Working a mixed acidic and greasy surface on DndE with an antibody

The target was the DNA sulfur modification protein DndE from Halomonas, a member of the bacterial machinery that places sulfur in the DNA backbone. The surface addressed here posed a mixed chemical problem. Much of it was helical, and it set greasy side chains (F37, V72, V73, V76) beside acidic ones (E34, E69, E75), with polar Q30, Q71 and N80 among them. An antibody had to cover the greasy part without stranding the charges. Nothing was measured: the structures were computed, and every effect reported here rests on how a structure prediction model scored the interface.

Target sequence: MLTDRKFSLTKKTEDRLKRAKQASGQSINQLANENFFLSLEKNFKVRLENLERPTMGTIKLDKSTWLGECQVVVEVALKNLYPSASPDEAAILWALHVESGI

The binder was an antibody Fv, a heavy-chain and a light-chain variable domain, with each chain numbered sequentially from its first residue.

Starting design: VH: DVKLVESGGGLVKLGGSLKLSCAASGFTFNNHFMSWVRQTPEKRLELVATINSRSRFKYHPDTMKGRFTISRDNAKNTLYLQMSSLKSEDTALYYCARWSSGKYPSFEYWGQGTTLTVSS VL: DVVMTQTPLSLPVSLGDPASISCRSSQSLVYDKGNYLLHWYLQKPGQSPKLLIYKGSNRASGVPDKFSGSGSGTDFTLKISRVEAEDQGVYFCSQFAQLNYTFGGGTKLEIK

The two are predicted to dock like this:
Amino acid sequence: MLTDRKFSLTKKTEDRLKRAKQASGQSINQLANENFFLSLEKNFKVRLENLERPTMGTIKLDKSTWLGECQVVVEVALKNLYPSASPDEAAILWALHVESGI
Amino acid sequence: DVKLVESGGGLVKLGGSLKLSCAASGFTFNNHFMSWVRQTPEKRLELVATINSRSRFKYHPDTMKGRFTISRDNAKNTLYLQMSSLKSEDTALYYCARWSSGKYPSFEYWGQGTTLTVSS
Amino acid sequence: DVVMTQTPLSLPVSLGDPASISCRSSQSLVYDKGNYLLHWYLQKPGQSPKLLIYKGSNRASGVPDKFSGSGSGTDFTLKISRVEAEDQGVYFCSQFAQLNYTFGGGTKLEIK
Repeated sequence: MLTDRKFSLTKKTEDRLKRAKQASGQSINQLANENFFLSLEKNFKVRLENLERPTMGTIKLDKSTWLGECQVVVEVALKNLYPSASPDEAAILWALHVESGI
Repeated sequence: DVKLVESGGGLVKLGGSLKLSCAASGFTFNNHFMSWVRQTPEKRLELVATINSRSRFKYHPDTMKGRFTISRDNAKNTLYLQMSSLKSEDTALYYCARWSSGKYPSFEYWGQGTTLTVSS
Repeated sequence: DVVMTQTPLSLPVSLGDPASISCRSSQSLVYDKGNYLLHWYLQKPGQSPKLLIYKGSNRASGVPDKFSGSGSGTDFTLKISRVEAEDQGVYFCSQFAQLNYTFGGGTKLEIK
């Protein structure tokens, strides 16, 4: 599942969502969740053997804060897509999924 | 008491459309994930769709995508399933199901079901 | 999709005897910290399904302690210590390791 440590969006995503927050009034974690689910609708998937670490943003939140009511659903989706990913790899994959939906 | 009452089932021709409703009472509807689950004539149970408390997450299995759409009206305590392009294999008893403790993916409460029959 | 295989499909049992129902998944149902992504439901004749056991071994509210769930990884068992007439119905296992929650084919328990 996702790491118990705090984790970040990609830098690209964080910068984009800060601007979207200003325009919409939605919190950054609400916007992140929406983009994660868009990634699932698009059938986005990273080949785990080709996982490259992107430049990460500076906002670090734990998984309960990022995911809120959707925590179990998001973790199940990541486990299904990436059954061999480590908890830290899952956090990067989550960030890439969010990025794919922006 | 938690109560879920499905309605809107009936006989529909191949390719037709139908909207199911589920009236909820006895709990705080807008705090719960909801699902539609169907039971085929062979008695198999199949997930049809899931929606979170704020309608920000919706899930449809691949066989349902593009044909079925789950929605909810939290002001009316009502869950919906819009169905289109109906096929014979969509013939089933359709249940409204509430997730346990709001967000945990177990179906703690089920309605009585409403029957959809798709005829050629 | 995760395939859930239940055995037996039909389980005739003498009144007062124990019963055991097996469920096997096509992938591991371990979530975290010993929690399993598996539930059991009972559908009594003419009724809708009712949650019986959640997370593999936890009894739902109002479920008597004669029902117990156990298992690991991919193999799960529901046991009934003494079968009574009100226990008749179809038992289903279900997984939530994937968003497409799937059910076993059911086990029909009858008093013979």

In the starting model, heavy-chain F33 packed on target E69, and S53 hydrogen-bonded to the same residue. Heavy-chain R56 formed a salt bridge with E34, F57 lay on F37, W99 on V73, K103 on E69 and P105 on V72. From the light chain, Y31 packed on M1 and hydrogen-bonded to E75, while Q98 hydrogen-bonded to N80. This was the first baseline, and each round was judged against the best design so far.

The first round combined two heavy-chain mutations, F33M in CDR-H1 and F57I in CDR-H2. Put simply, the pair was predicted to make this binder stick to the target less tightly. Before the change, F33 packed on E69 and F57 on F37; afterward the model could not place either new side chain with confidence. Both mutations swapped a flat aromatic ring for a flexible or branched aliphatic chain, which may have suited these contacts less well. The round could not say which one mattered more, and the baseline stayed as it was.

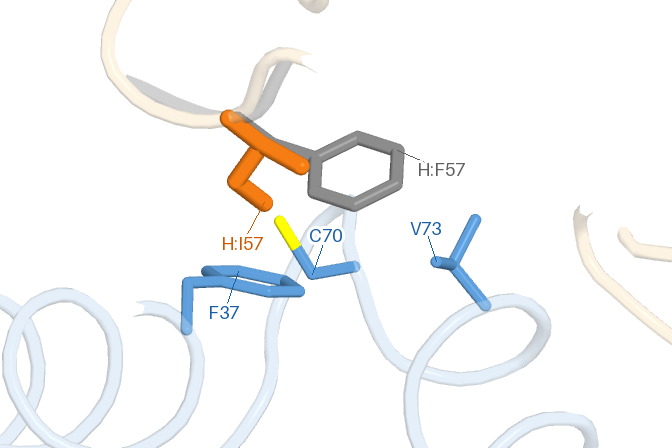
Heavy-chain F57I laid onto the earlier design's pose, with the old side chain in gray, the new one in orange and target residues F37, C70 and V73 in blue. Throughout, dashed lines are the polar contacts of just the one model drawn; the text follows the consensus of the predictions, so the two can differ.

The next round tested heavy-chain F33L alone. Relative to the baseline, F33L was predicted to be detrimental to binding the target. The contact between F33 and E69 had no dependable replacement, because L33 was not placed confidently. Leucine is greasy but not aromatic, so the ring itself may have been what this position needed. The baseline was kept.

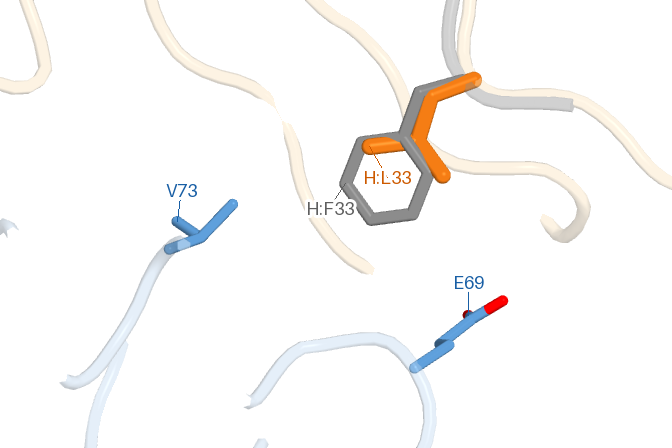
Heavy-chain F33L laid onto the earlier design's pose, near target residues E69 and V73.

Heavy-chain F33K followed at the same position. After F33K, the binder was predicted to hold on to the target far more loosely than the baseline did. A lysine beside acidic E69 might sound attractive, since opposite charges draw together, yet K33 was not modelled in any reliable position. A plausible reading is that a possible charge attraction did not make up for the lost aromatic ring. F33 remained.

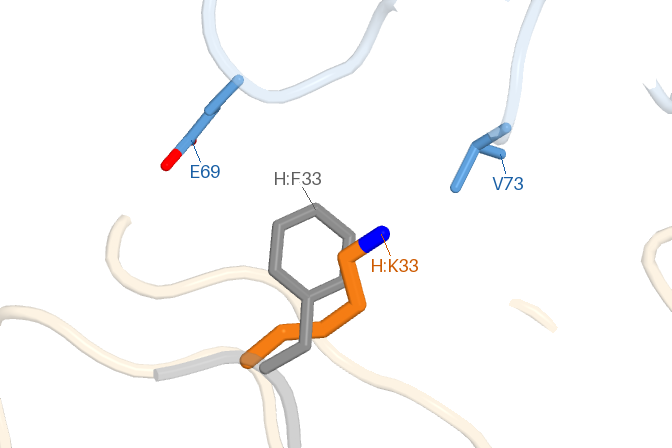
Heavy-chain F33K laid onto the earlier design's pose, near target residues E69 and V73.

The next round moved to CDR-H3 with heavy-chain P105G. Scoring of P105G against the target placed it far above the baseline, a large predicted gain. P105 had packed on V72, and G105, having no side chain, made no lasting contact of its own. In its place, light-chain Y31 and F96 both came to pack on V72, while heavy-chain K103 lost its packing on E69. The smaller residue may have made room for those two aromatic rings. P105G was carried forward as part of the new baseline.

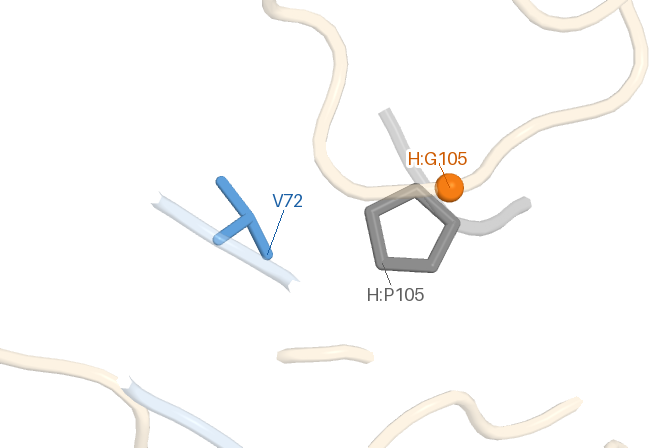
Heavy-chain P105G, near target residue V72.

Heavy-chain N52Q, in CDR-H2, was tried on that design. In the N52Q variant, the bond with the target was predicted to be weaker than in the baseline. N52 had only grazed E69 and C70, whereas the longer Q52 packed on F37. An added contact therefore did not bring a better prediction, perhaps because a polar amide is a poor partner for a greasy ring. N52 was retained.

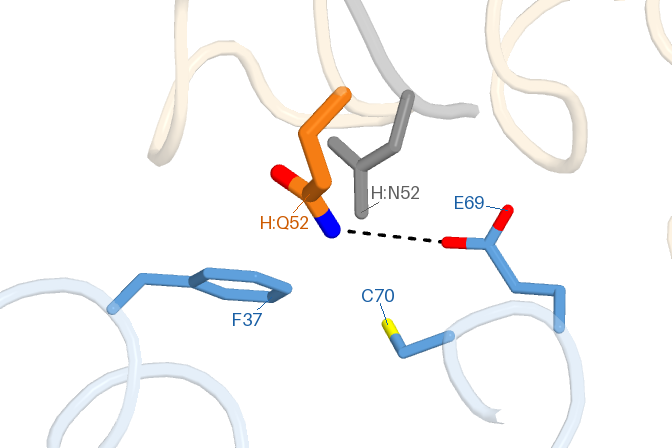
Heavy-chain N52Q, near target residues F37, E69 and C70.

Light-chain L99A, in CDR-L3, came next. With L99A introduced, the predicted verdict for binding was a large impairment. L99 had made just slight contact with V73 and V76, and A99 was not placed with confidence. Alanine offers less greasy bulk to those valines, which fits the direction of the change, but such light contacts do not account for its size. L99 stayed.

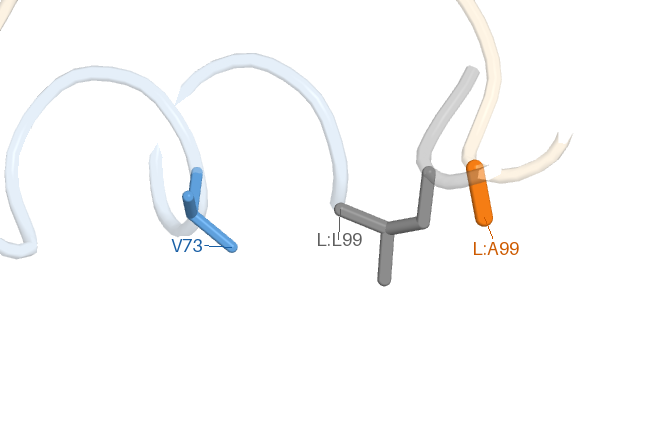
Light-chain L99A, near target residue V73.

Light-chain D32V, in CDR-L1, was the next mutation. Put simply, D32V was predicted to make this binder stick to the target about as well as before. D32 had no steady contact with the target, and V32 merely brushed M1. Heavy-chain K103 also regained its packing on E69, with no clear benefit to the prediction. An edge position with so little contact may simply have had little influence. The baseline kept D32.

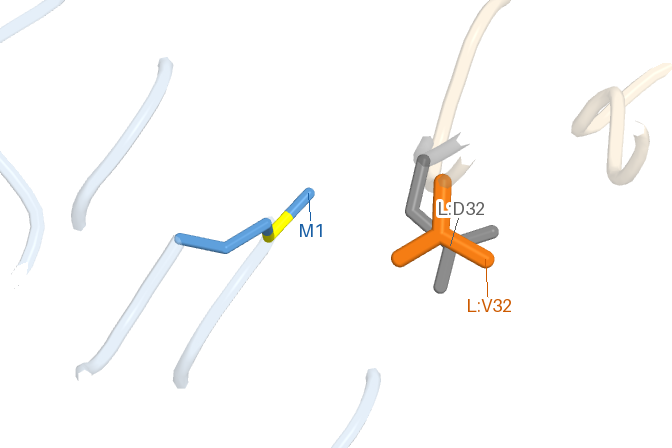
Light-chain D32V, near target residue M1.

The following round returned to CDR-H3 with heavy-chain Y104G, next to the glycine already at 105. Relative to the baseline, Y104G was predicted to be beneficial for binding the target. Y104 had packed on V72, while G104 made only a slight touch there. Heavy-chain W99 now packed on V72 as well, and the side chain of S101 hydrogen-bonded to the backbone of E69. Removing a bulky side chain may have let these neighbors settle closer. Y104G joined P105G in the new baseline.

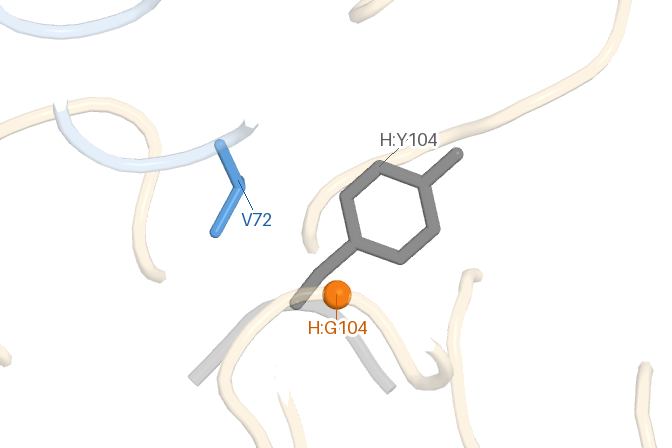
Heavy-chain Y104G, near target residue V72.

Two mutations then came together: heavy-chain R54K in CDR-H2 and light-chain F96M in CDR-L3. After this pair, the binder was predicted to hold on to the target more loosely than the baseline did. R54 had formed a salt bridge with E34, but K54 made no steady contact, despite keeping the positive charge. F96 had packed on V72 and V73, and M96 kept only V72. The W99 packing on V72 and the S101 hydrogen bond also disappeared. Either mutation could have contributed, and the pair does not separate them. Both original residues stayed.

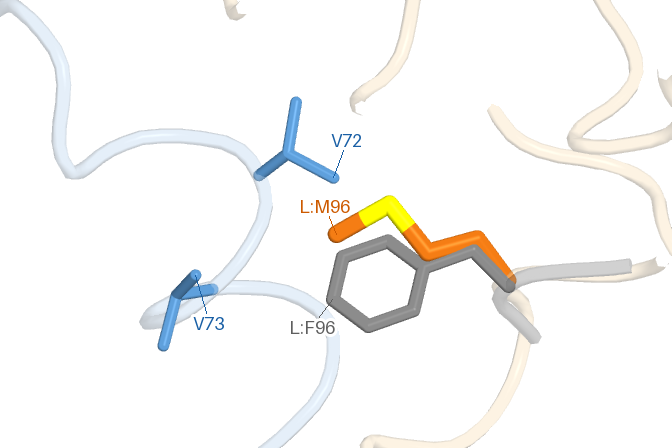
Light-chain F96M, near target residues V72 and V73.

Heavy-chain H32Y, in CDR-H1, was tested next. Scoring of H32Y against the target placed it level with the baseline, as a prediction. H32 had only skimmed E69, and Y32 did the same. With so little contact before or after, the ring exchange probably had little to act on. H32 was kept.

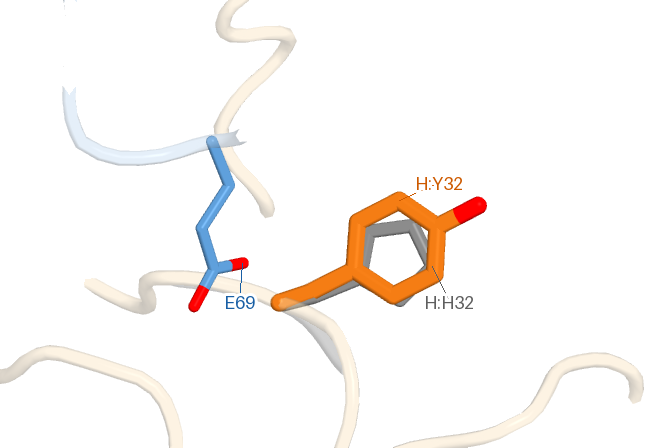
Heavy-chain H32Y, near target residue E69.

The next round joined two light-chain mutations, Y31D in CDR-L1 and L99T in CDR-L3. In this double variant, the bond with the target was predicted to be far weaker than in the baseline. Y31 had packed on V72 and E75 and hydrogen-bonded to E75, while L99 had lightly touched V73, V76 and N80. Neither D31 nor T99 was placed with confidence. Aspartate would bring a negative charge toward acidic E75, where like charges repel, so Y31D offers one plausible cause, though the share owed to L99T is unknown. The baseline did not change.

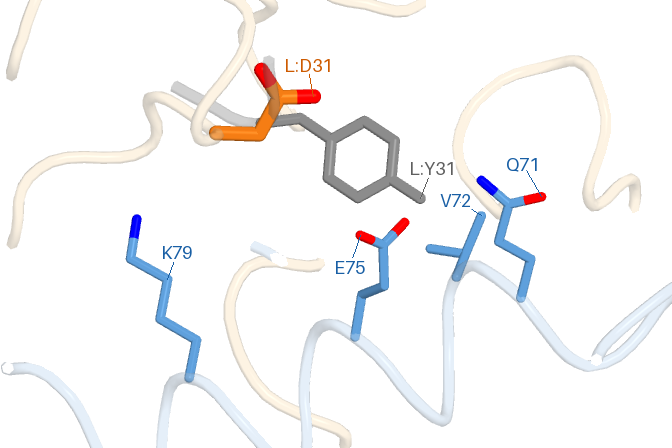
Light-chain Y31D, near target residues Q71, V72, E75 and K79.

Heavy-chain F33D was then paired with light-chain F96Y. With both introduced, the predicted verdict for binding was a large impairment. By this stage F33 packed on E69, C70 and V73, and F96 on V72 and V73; the model placed neither D33 nor Y96 confidently. An acidic side chain near E69 would be expected to meet repulsion as well as lose the aromatic surface. What F96Y contributed could not be told apart from F33D. Both phenylalanines remained.

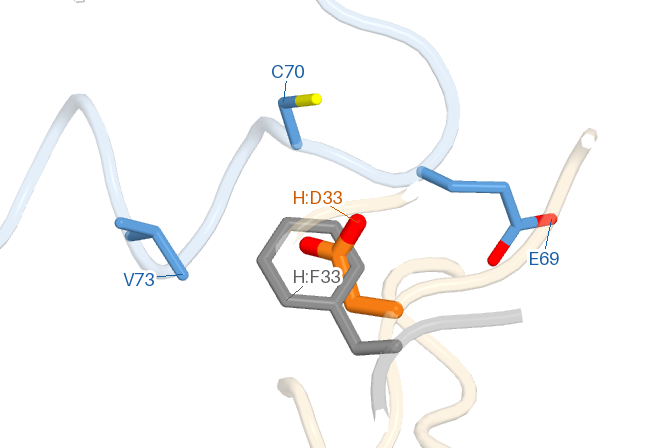
Heavy-chain F33D, near target residues E69, C70 and V73.

Heavy-chain F57W enlarged the ring in CDR-H2. Put simply, F57W was predicted to make this binder stick to the target about as tightly as before. F57 had packed on F37 and V73; W57 kept both and added L40. Elsewhere, F33 moved its packing from E69 to F37, and the K58 backbone formed a hydrogen bond to E41, but the S53 hydrogen bond to E69 and the W99 packing on V72 were lost. The gains and losses may have roughly cancelled. F57 stayed in the baseline.

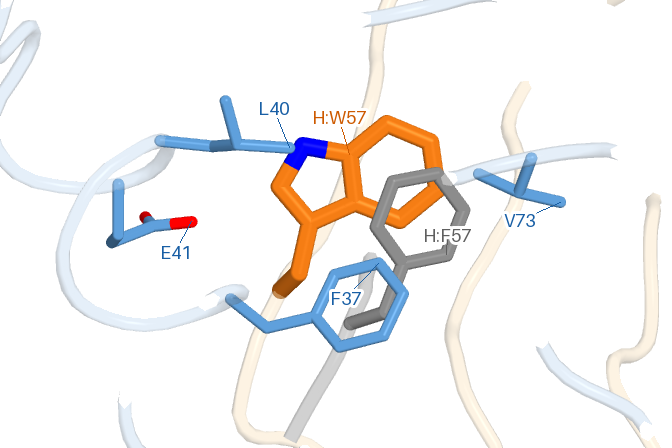
Heavy-chain F57W, near target residues F37, L40, E41 and V73.

The next pair was heavy-chain R54L with light-chain L99K. Relative to the baseline, the combination was predicted to be strongly detrimental to binding the target. L54 still packed on E34, but an uncharged side chain could not keep the salt bridge that R54 had made. K99 lost the slight contacts of L99 with V73, V76 and N80. The S53 hydrogen bond to E69, the W99 packing on V72 and the hydrogen bond from the light-chain A97 backbone to N80 went too. The damage cannot be divided between the two mutations, and neither was adopted.

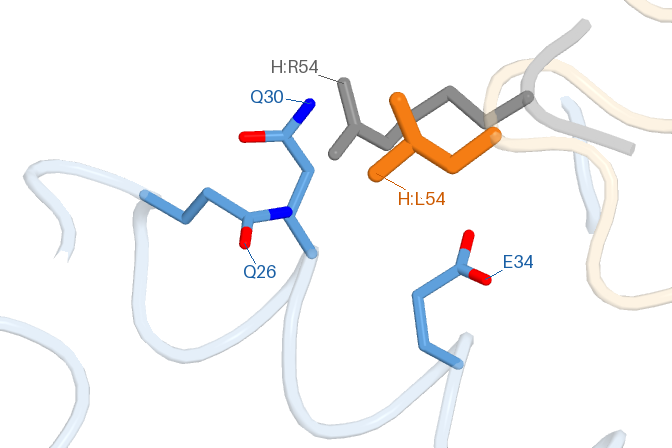
Heavy-chain R54L, near target residues Q26, Q30 and E34.

Two neighboring heavy-chain mutations in CDR-H2, R56K and F57Y, were tried together next. After the pair, the binder was predicted to hold on to the target more tightly than the baseline did. R56 had packed on E34 and formed a salt bridge with it; K56 kept the packing but not the salt bridge. Y57 held the same contacts with F37 and V73 that F57 had made. Heavy-chain R54 gained packing on Q30, and light-chain L99 now packed on V73. These added contacts fit the gain, but which mutation brought them is unresolved. Both were carried forward.

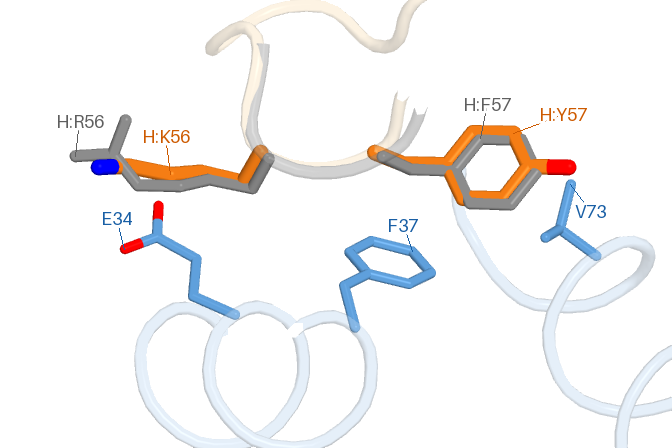
Heavy-chain R56K and F57Y, near target residues E34, F37 and V73.

That last variant was the overall best, predicted to bind far better than the start. It carried heavy-chain P105G, Y104G, R56K and F57Y.

Final design: VH: DVKLVESGGGLVKLGGSLKLSCAASGFTFNNHFMSWVRQTPEKRLELVATINSRSKYKYHPDTMKGRFTISRDNAKNTLYLQMSSLKSEDTALYYCARWSSGKGGSFEYWGQGTTLTVSS VL: DVVMTQTPLSLPVSLGDPASISCRSSQSLVYDKGNYLLHWYLQKPGQSPKLLIYKGSNRASGVPDKFSGSGSGTDFTLKISRVEAEDQGVYFCSQFAQLNYTFGGGTKLEIK

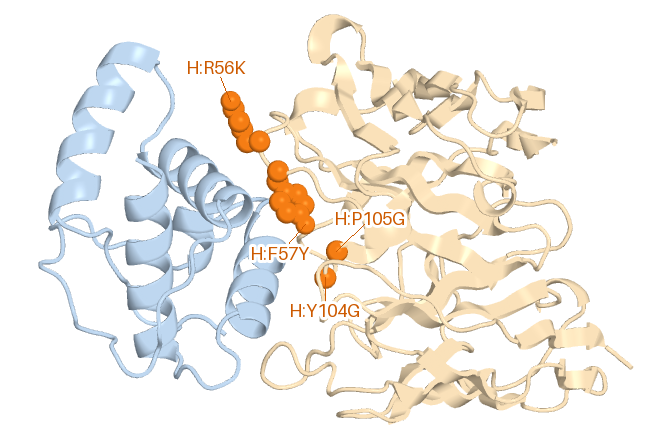
The whole final complex, with the target in pale blue, the binder in pale orange and the side chains that differ from the start as orange spheres.

What this target wants from a binder, as far as the predictions go, is aromatic and greasy surface over its valines and F37, with polar and positive groups placed at its acidic residues. At heavy-chain 33 they favor phenylalanine: leucine alone and lysine alone both fell short, and methionine and aspartate did so in pairs. At heavy-chain 57 they favor an aromatic ring, since tyrosine appeared in the best design and tryptophan held level, while isoleucine was tested only beside a poor change at 33.

Facing E34, arginine at heavy-chain 54 is the safer choice, although both of its replacements came with a second mutation. Lysine at 56 is tolerated in the best design, where R54 still supplies a salt bridge. In CDR-H3, small residues at 104 and 105 are favored, with W99 left to cover V72 and V73 and S101 to reach the backbone of E69.

On the light chain, the predictions favor keeping Y31 near V72 and E75, F96 on the valines and L99 beside V73 and V76. The case for L99 is firmest, because alanine alone was costly; Y31 and F96 were changed only in pairs. It seems wise to avoid acidic side chains facing E69 or E75, and to avoid trimming the greasy residues over the valines. Heavy-chain 32 and light-chain 32 look less sensitive, going by the one change tried at each. Finally, a new contact is not a gain in itself, as N52Q showed, and whether any of these designs truly binds remains unknown.